# Side-chain changes in a nanobody against a Nonomuraea polyketide cyclase/dehydrase

The target was a polyketide cyclase/dehydrase and lipid transport protein from Nonomuraea, or possibly one domain of it.

Target sequence: MYAYEHALDTTAPAAAVWARYAAVNDWTAWDTGLLQVDLEGPFEVGTEGTMTPAGQHTVRFRIVELVTNELFTDETVVAGMTLRFIHRLTETETGTRVVHRVEITGPGAEQIGPAVTSDVPEAMAALVKLAEES

Starting nanobody, numbered sequentially along the chain: QVQLVESGGGLVQPGGSLRLSCAASGFLKDAFLMSWVRQAPGEGFEWVSSIFDDGTTYDGDSAKGRFTTSRDDAKNTLYLQMSNLQPEDTGVYYCATYDFEKDEHLYASWGQGTQVTVSS

In silico complex, binder last:
Amino acid sequence: MYAYEHALDTTAPAAAVWARYAAVNDWTAWDTGLLQVDLEGPFEVGTEGTMTPAGQHTVRFRIVELVTNELFTDETVVAGMTLRFIHRLTETETGTRVVHRVEITGPGAEQIGPAVTSDVPEAMAALVKLAEES
Amino acid sequence: QVQLVESGGGLVQPGGSLRLSCAASGFLKDAFLMSWVRQAPGEGFEWVSSIFDDGTTYDGDSAKGRFTTSRDDAKNTLYLQMSNLQPEDTGVYYCATYDFEKDEHLYASWGQGTQVTVSS
Repeated sequence: MYAYEHALDTTAPAAAVWARYAAVNDWTAWDTGLLQVDLEGPFEVGTEGTMTPAGQHTVRFRIVELVTNELFTDETVVAGMTLRFIHRLTETETGTRVVHRVEITGPGAEQIGPAVTSDVPEAMAALVKLAEES
Repeated sequence: QVQLVESGGGLVQPGGSLRLSCAASGFLKDAFLMSWVRQAPGEGFEWVSSIFDDGTTYDGDSAKGRFTTSRDDAKNTLYLQMSNLQPEDTGVYYCATYDFEKDEHLYASWGQGTQVTVSS
């Protein structure tokens, strides 16, 4: 198993950050590696979606955990591996602590881990900047 | 953009062998991870095997002991040597490239596939 975690504090309230997660079609505004993201239903556990990185094939994902304003996790299965992207919000005295965690299981998880997670801090910085501007 | 063309499929008797090829137009040398996936009629995609740019391979349960994956970066080609084929191996076989270094999320490119039919 490969696991990676990064934390960032923001002055934005948790609900403002959560609004960016809930607007799934707009994830491309802070996760700049995505060309398109579509959720095929409501933002809740069990809903599937598609994301299209710069390539020919769209990847499917599923919401597997969701507690409004606190936690959501999406899951992708690819090349025999399961990638879980965990997003946790905790209120602080001056705003919100944002934690993104990536857990990868399956054959080759340790080999892809560094590449999959290399831009997580940059994406989080973009995310909180958008939340602070709204 | 990388374009991928699978070939080498065909009709084979149970217990037979086939060698599939995946020719890449473009920059296979930048492909960190390549995989073979397959789709049986009316079913979803099944991961068959993977090979990393350092030559490390991983096999799915269906491939263990029977299939060998290799890559030749000088020829921009991925191979799948299949042996002891059974009717359950029937399907369309795709090669895929994945690029994790350019994006936080998976990039995948797939070819159009090559048909493998195992029938007596």

All structures and changes in binding reported here were predicted, not measured.

1. Changing the binder's Asp54 to Trp, Glu104 to Asp and Tyr107 to Ala was likely a large setback. No reliable binding arrangement emerged. In the starting design, Asp54 in CDR2 had grazed the target's Gln111. In CDR3, Glu104 had lain against target Val120, near the like charge of Asp31, and Tyr107 against target Pro53 and Ala54. Removing that ring may have mattered, but the changes could not be judged separately.

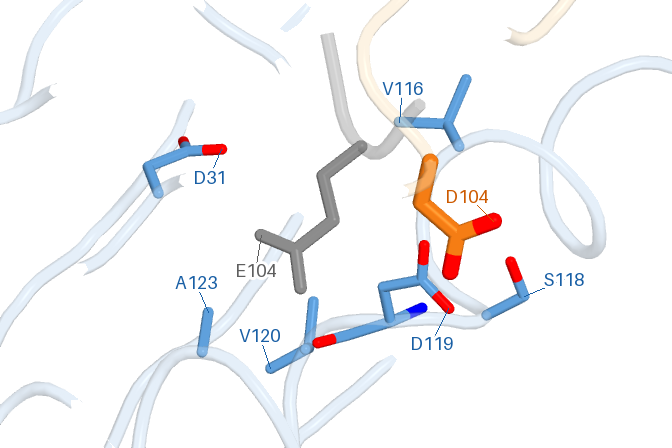
Glu104 to Asp, laid onto the earlier pose near target Asp31, Asp119 and Val120, with the old side chain gray, the new one orange and target residues blue. These views use one predicted model apiece and draw its polar contacts as dashes; the text follows the consensus of the predictions, so the two can differ.

2. With Tyr58 changed to Leu, Tyr98 to Gly and Asp103 to Asn, predicted affinity fell far below that of the starting design. Again the binder found no convincing placement. Tyr58 in CDR2 had covered target Pro107 and Gly108 and hydrogen-bonded to Gln111, while Tyr98 in CDR3 had covered target Val78 and Ala79. Losing both rings plausibly outweighed any relief from neutralizing Asp103 near the target's Asp31.

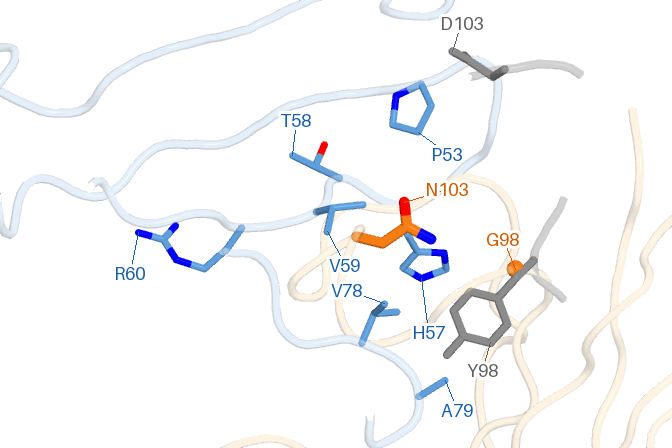
Asp103 to Asn and Tyr98 to Gly, laid onto the earlier pose, with target Pro53, His57, Val59, Val78 and Ala79.

3. The binder with Glu104 changed to Tyr and Leu106 to Ile was predicted to be stronger than the starting design, and both changes were kept. Tyr104 removed a negative charge near target Asp31, packed against Phe85 and hydrogen-bonded to His100. Leu106 had touched target Val59 and Val78, whereas Ile106 met Thr76, Val78, Leu83 and Phe85. Less repulsion and better filling of a largely nonpolar surface could both have contributed.

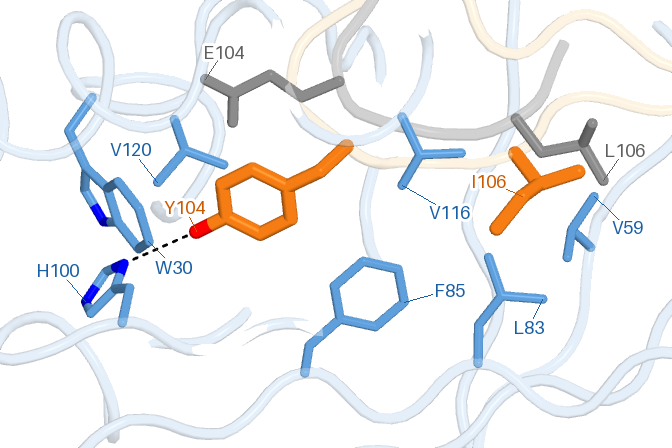
Glu104 to Tyr and Leu106 to Ile, with target Val59, Leu83, Phe85 and His100.

4. By the model's reckoning, changing His105 to Gln in CDR3 gave about as good a binder as the best design so far. Like histidine, glutamine hydrogen-bonded to target Asp31 and rested against Leu34 and Met51. A polar group of similar reach apparently served as well as the ring. His105 stayed.

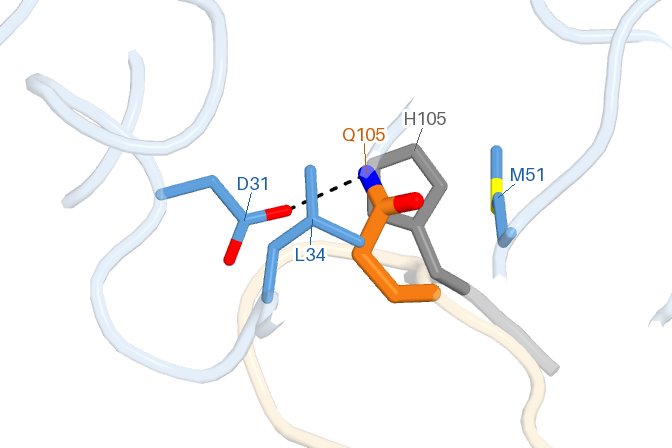
His105 to Gln, with target Asp31, Leu34 and Met51.

5. Changing Leu33 to Ile and Tyr98 to His probably made binding much looser than in the best design so far. Leu33 in CDR1 had only brushed target Ala79 and Met81, while Ile33 packed against Ile112. His98 still met target Val78 and Ala79, though with a smaller, more polar ring. Binder Tyr107 gained contact with target Gln56, but Tyr104 lost its bond to target His100 and Lys102 left target Gly33. Neither change was kept.

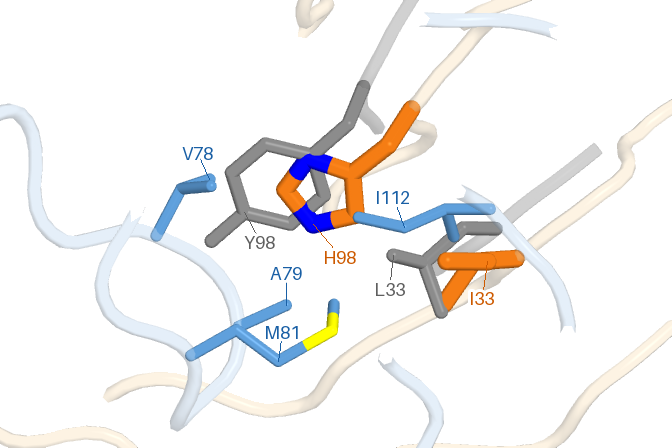
Tyr98 to His and Leu33 to Ile, with target Val78, Ala79, Met81 and Ile112.

6. Changing Phe32 to Ser, Tyr58 to Lys and Tyr104 to His was likely a setback, and the set was dropped. Phe32 in CDR1 had packed against target Gln111 and Ile112, but serine made no lasting contact. Lys58 kept target Pro107 and lost Gly108, while binder Phe52 lost target Ile112. His104 retained target Phe85, added Met51 and hydrogen-bonded to Asp74 instead of His100. Thinner aromatic cover around the target's Ile112 helix was a plausible cause.

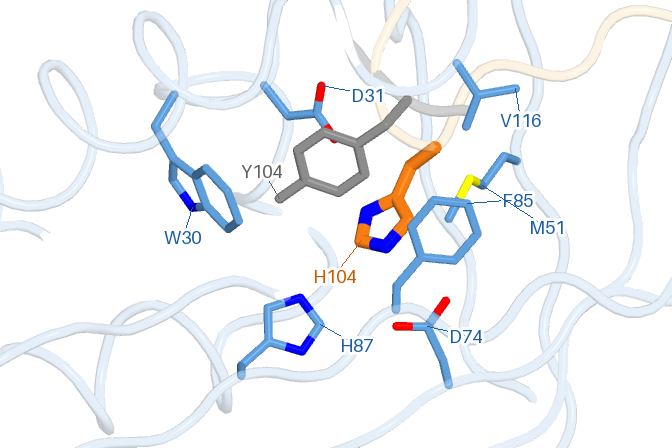
Tyr104 to His, with target Met51, Asp74, Phe85 and His87.

7. For Phe52 to Ile together with Tyr98 to Arg, the predicted affinity was far below that of the best design so far. No dependable complex was obtained. Phe52 in CDR2 had spanned target Gly108, Gln111 and Ile112, which a smaller, branched side chain might not do. Arginine also brought a charge to the position that had faced the target's nonpolar Val78 and Ala79.

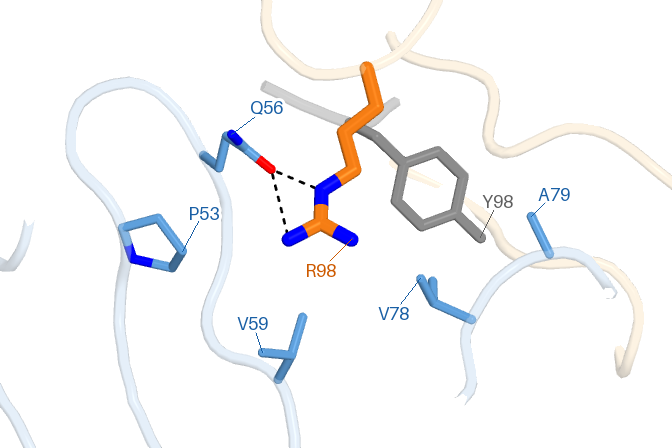
Tyr98 to Arg, with target Val59, Val78 and Ala79.

8. The binder with Phe52 changed to His and Tyr104 to Ile was predicted to be much weaker than the best design so far. Its position on the target was also uncertain. Histidine offered a more polar ring in place of the one against target Ile112, and isoleucine could not reproduce Tyr104's hydrogen bond to target His100. Either change could have been responsible.

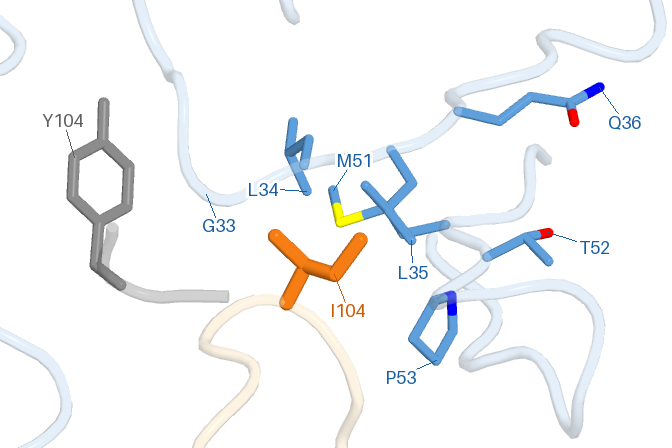
Tyr104 to Ile, laid onto the earlier pose, with target Gly33, Leu34, Met51 and Pro53.

9. According to the model, Tyr98 to His alone gave a weaker binder than the best design so far. As in round 5, His98 still touched target Val78 and Ala79, and the same contacts shifted elsewhere, including the loss of Tyr104's bond to target His100. Tyrosine's broader, less polar ring seemed better suited to this patch and was retained. The steeper decline in round 5 suggested that Ile33 had added a cost of its own.

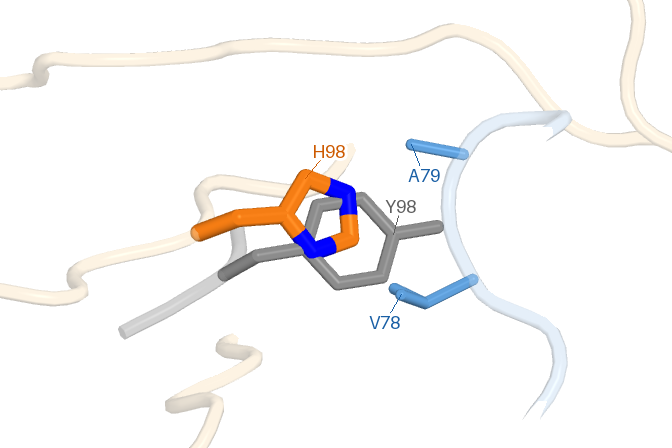
Tyr98 to His, with target Val78 and Ala79.

10. Changing Ile106 to Val left binding probably indistinguishable from that of the best design so far. The shorter side chain kept target Val78 but no longer reached Thr76, Leu83 or Phe85, while binder His105 picked up target Gly33. The lost contacts apparently contributed little, although Ile106 stayed.

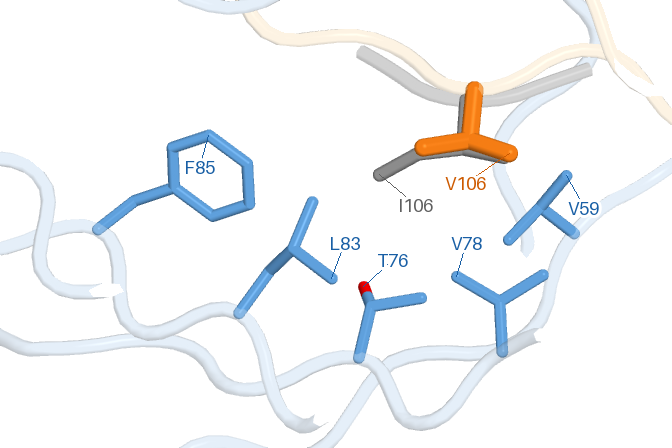
Ile106 to Val, with target Thr76, Val78, Leu83 and Phe85.

11. Changing Asp103 to Tyr was likely an improvement, and it was carried forward. Aspartate had sat near the like charge of target Asp31. Tyrosine packed among target Phe85, Val102, Val120 and Ala123, hydrogen-bonded to His100 and formed a backbone-to-backbone bond with Val116. The binder's neighboring Tyr104 gave up target His100, bonding instead to Asp74 and packing against Trp27. This single change appeared to relieve repulsion while filling a hydrophobic pocket that offered a polar partner for the hydroxyl.

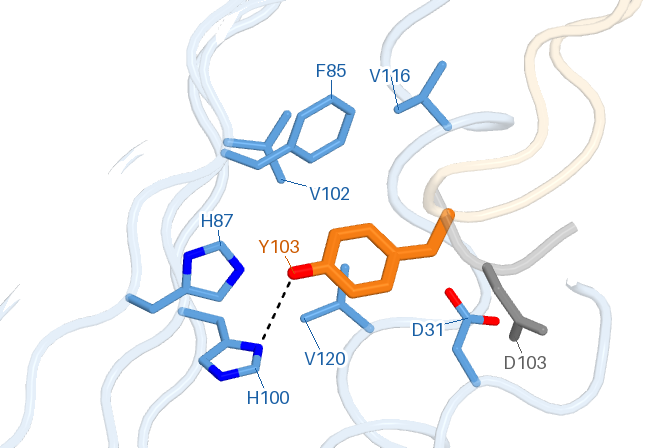
Asp103 to Tyr, with target Asp31, Phe85, His100, Val102, Val116 and Val120.

12. With Tyr58 changed to Trp, Tyr103 to Phe and Ile106 to Val, predicted affinity dropped far below that of the best design so far. The binder shifted on the target. Phe103 left the pocket and touched only target Gly33, Trp58 kept Pro107 but lost Gly108, and Val106 met Val78 and Leu83. Since valine had been tolerated in round 10, the missing hydroxyl at 103 or the bulkier ring at 58 was the likelier cause.

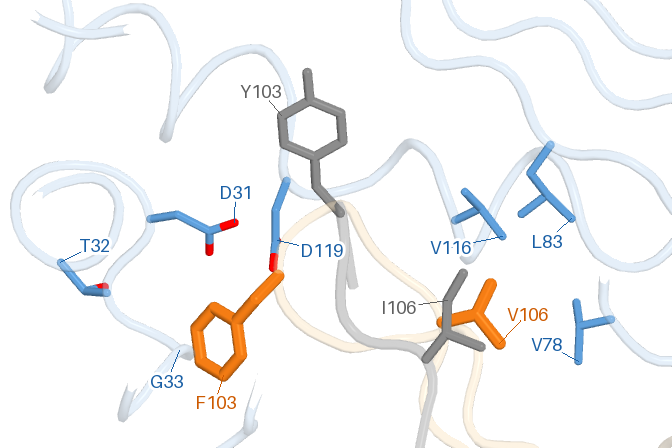
Tyr103 to Phe and Ile106 to Val, with target Gly33, Val78, Leu83 and Val116.

13. The binder with Leu33 changed to Gln, Tyr103 to Arg and Tyr104 to Phe was predicted to be much weaker than the best design so far. Gln33 hardly touched the target. Arg103 formed a salt bridge with target Asp74 and a hydrogen bond to His87, but lost Val102, Val120, Ala123 and His100. Phe104 lacked the hydroxyl that had bonded to target Asp74 and His87. The salt bridge apparently could not repay the combined losses and the cost of burying a charge.

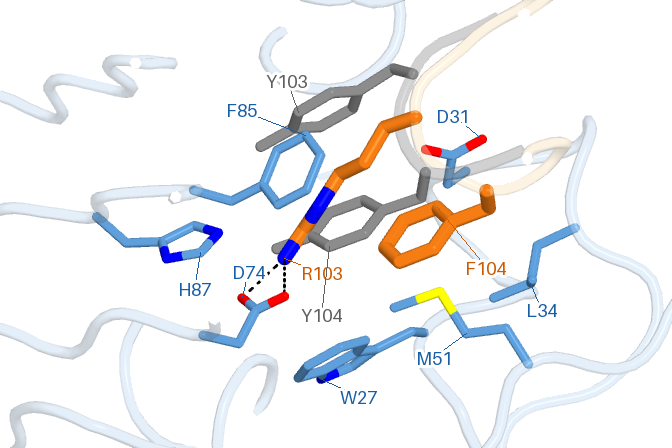
Tyr103 to Arg and Tyr104 to Phe, with target Trp27, Asp74, Phe85 and His87.

14. By the model's reckoning, the Lys29 to Ser variant bound about as well as the best design so far. Neither side chain at this CDR1 position made sustained contact with the target, consistent with the lack of effect. Lys29 stayed.

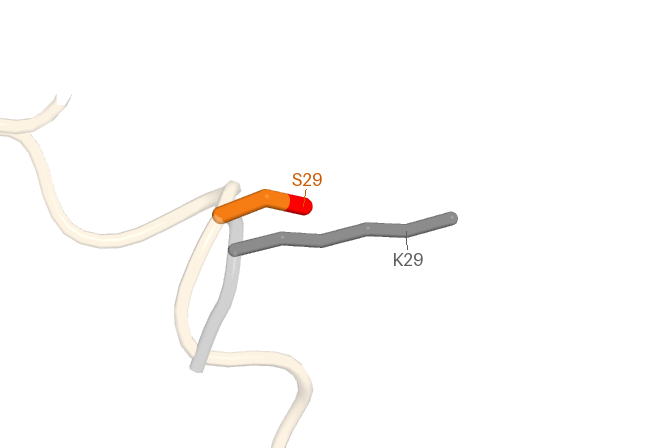
Lys29 to Ser, with no target residue close enough to be drawn.

15. Changing Ala31 to Ile, Lys102 to Gly and His105 to Gln probably made binding tighter than in the best design so far, and all three were kept. Position 31 in CDR1 remained clear of the target. Lys102 had rested against target Asp119, whereas Gly102 formed a backbone-to-backbone bond with Ala115. Gln105 traded histidine's bonds to the backbone of target Gly33 and Leu34 for one to Asp119. Binder Tyr103 gained target Trp30 and lost Ala123. Glycine's flexibility may have let CDR3 settle against the helix, but no change was isolated in this setting.

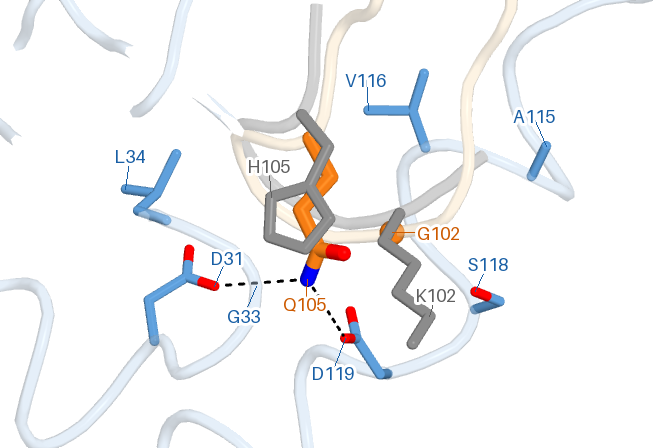
His105 to Gln and Lys102 to Gly, with target Gly33, Leu34, Ala115 and Asp119.

16. Changing Asp53 to Asn and Glu101 to Asn likely made no appreciable difference. Position 53 in CDR2 stayed off the target. Glu101 in CDR3 had skimmed target Ala115, Ser118 and Asp119, and asparagine skimmed only Ala115 and Ser118. Binder Tyr103 lost its bond to target His100. Removing these peripheral charges brought no evident net benefit, and neither change was kept.

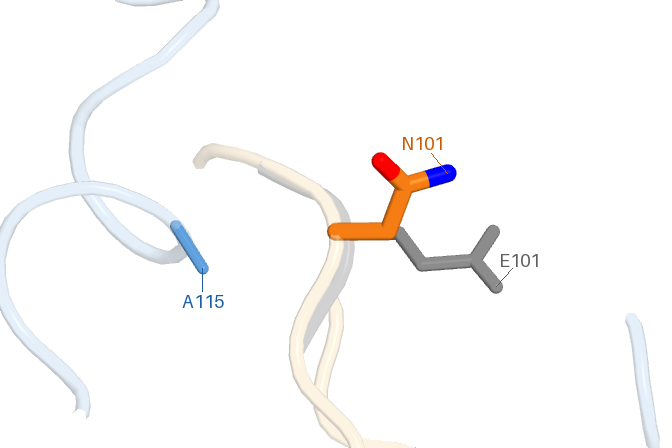
Glu101 to Asn, with target Ala115.

The best design overall was that of round 15, combining Ile31, Gly102, Tyr103, Tyr104, Gln105 and Ile106. It had a confidently modelled interface and was predicted to bind far better than the starting nanobody.

Final sequence: QVQLVESGGGLVQPGGSLRLSCAASGFLKDIFLMSWVRQAPGEGFEWVSSIFDDGTTYDGDSAKGRFTTSRDDAKNTLYLQMSNLQPEDTGVYYCATYDFEGYYQIYASWGQGTQVTVSS

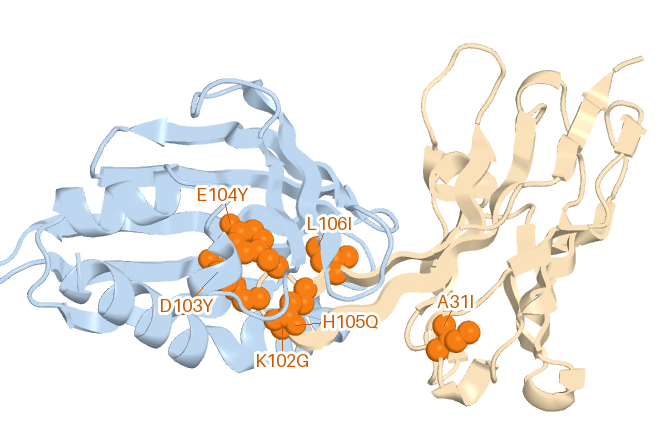
The final complex, with the target pale blue, the binder pale orange and side chains that differ from the start as orange spheres.

The predictions favored a CDR3 that filled the target's pocket with neutral aromatic side chains able to hydrogen-bond. Tyr103 had the clearest support, packing among target Trp30, Phe85, Val102 and Val120 and bonding to His87 and His100. Beside it, Tyr104 lay against target Trp27, Leu34, Met51 and Phe85 and bonded to Asp74 and His87. The favored loop also had Gly102 bonding through its backbone to target Ala115, a neutral polar residue at 105, and an aliphatic one at 106 against target Val78.

Around the pocket, the predictions favored keeping the original rings: binder Phe32, Phe52 and Phe100 on target Ile112, Trp47 and Tyr58 on target Pro107, Tyr98 on target Val78 and Ala79, and Tyr107 on target Pro53. They argued against acidic side chains at binder positions 103 and 104, near target Asp31, and against histidine at 98. Variants that removed the hydroxyl at 103 or 104, or replaced the ring at 32, 52, 58 or 107, also fared poorly, though always alongside other changes. Removing peripheral charges at binder positions 29, 53 and 101 offered no predicted gain.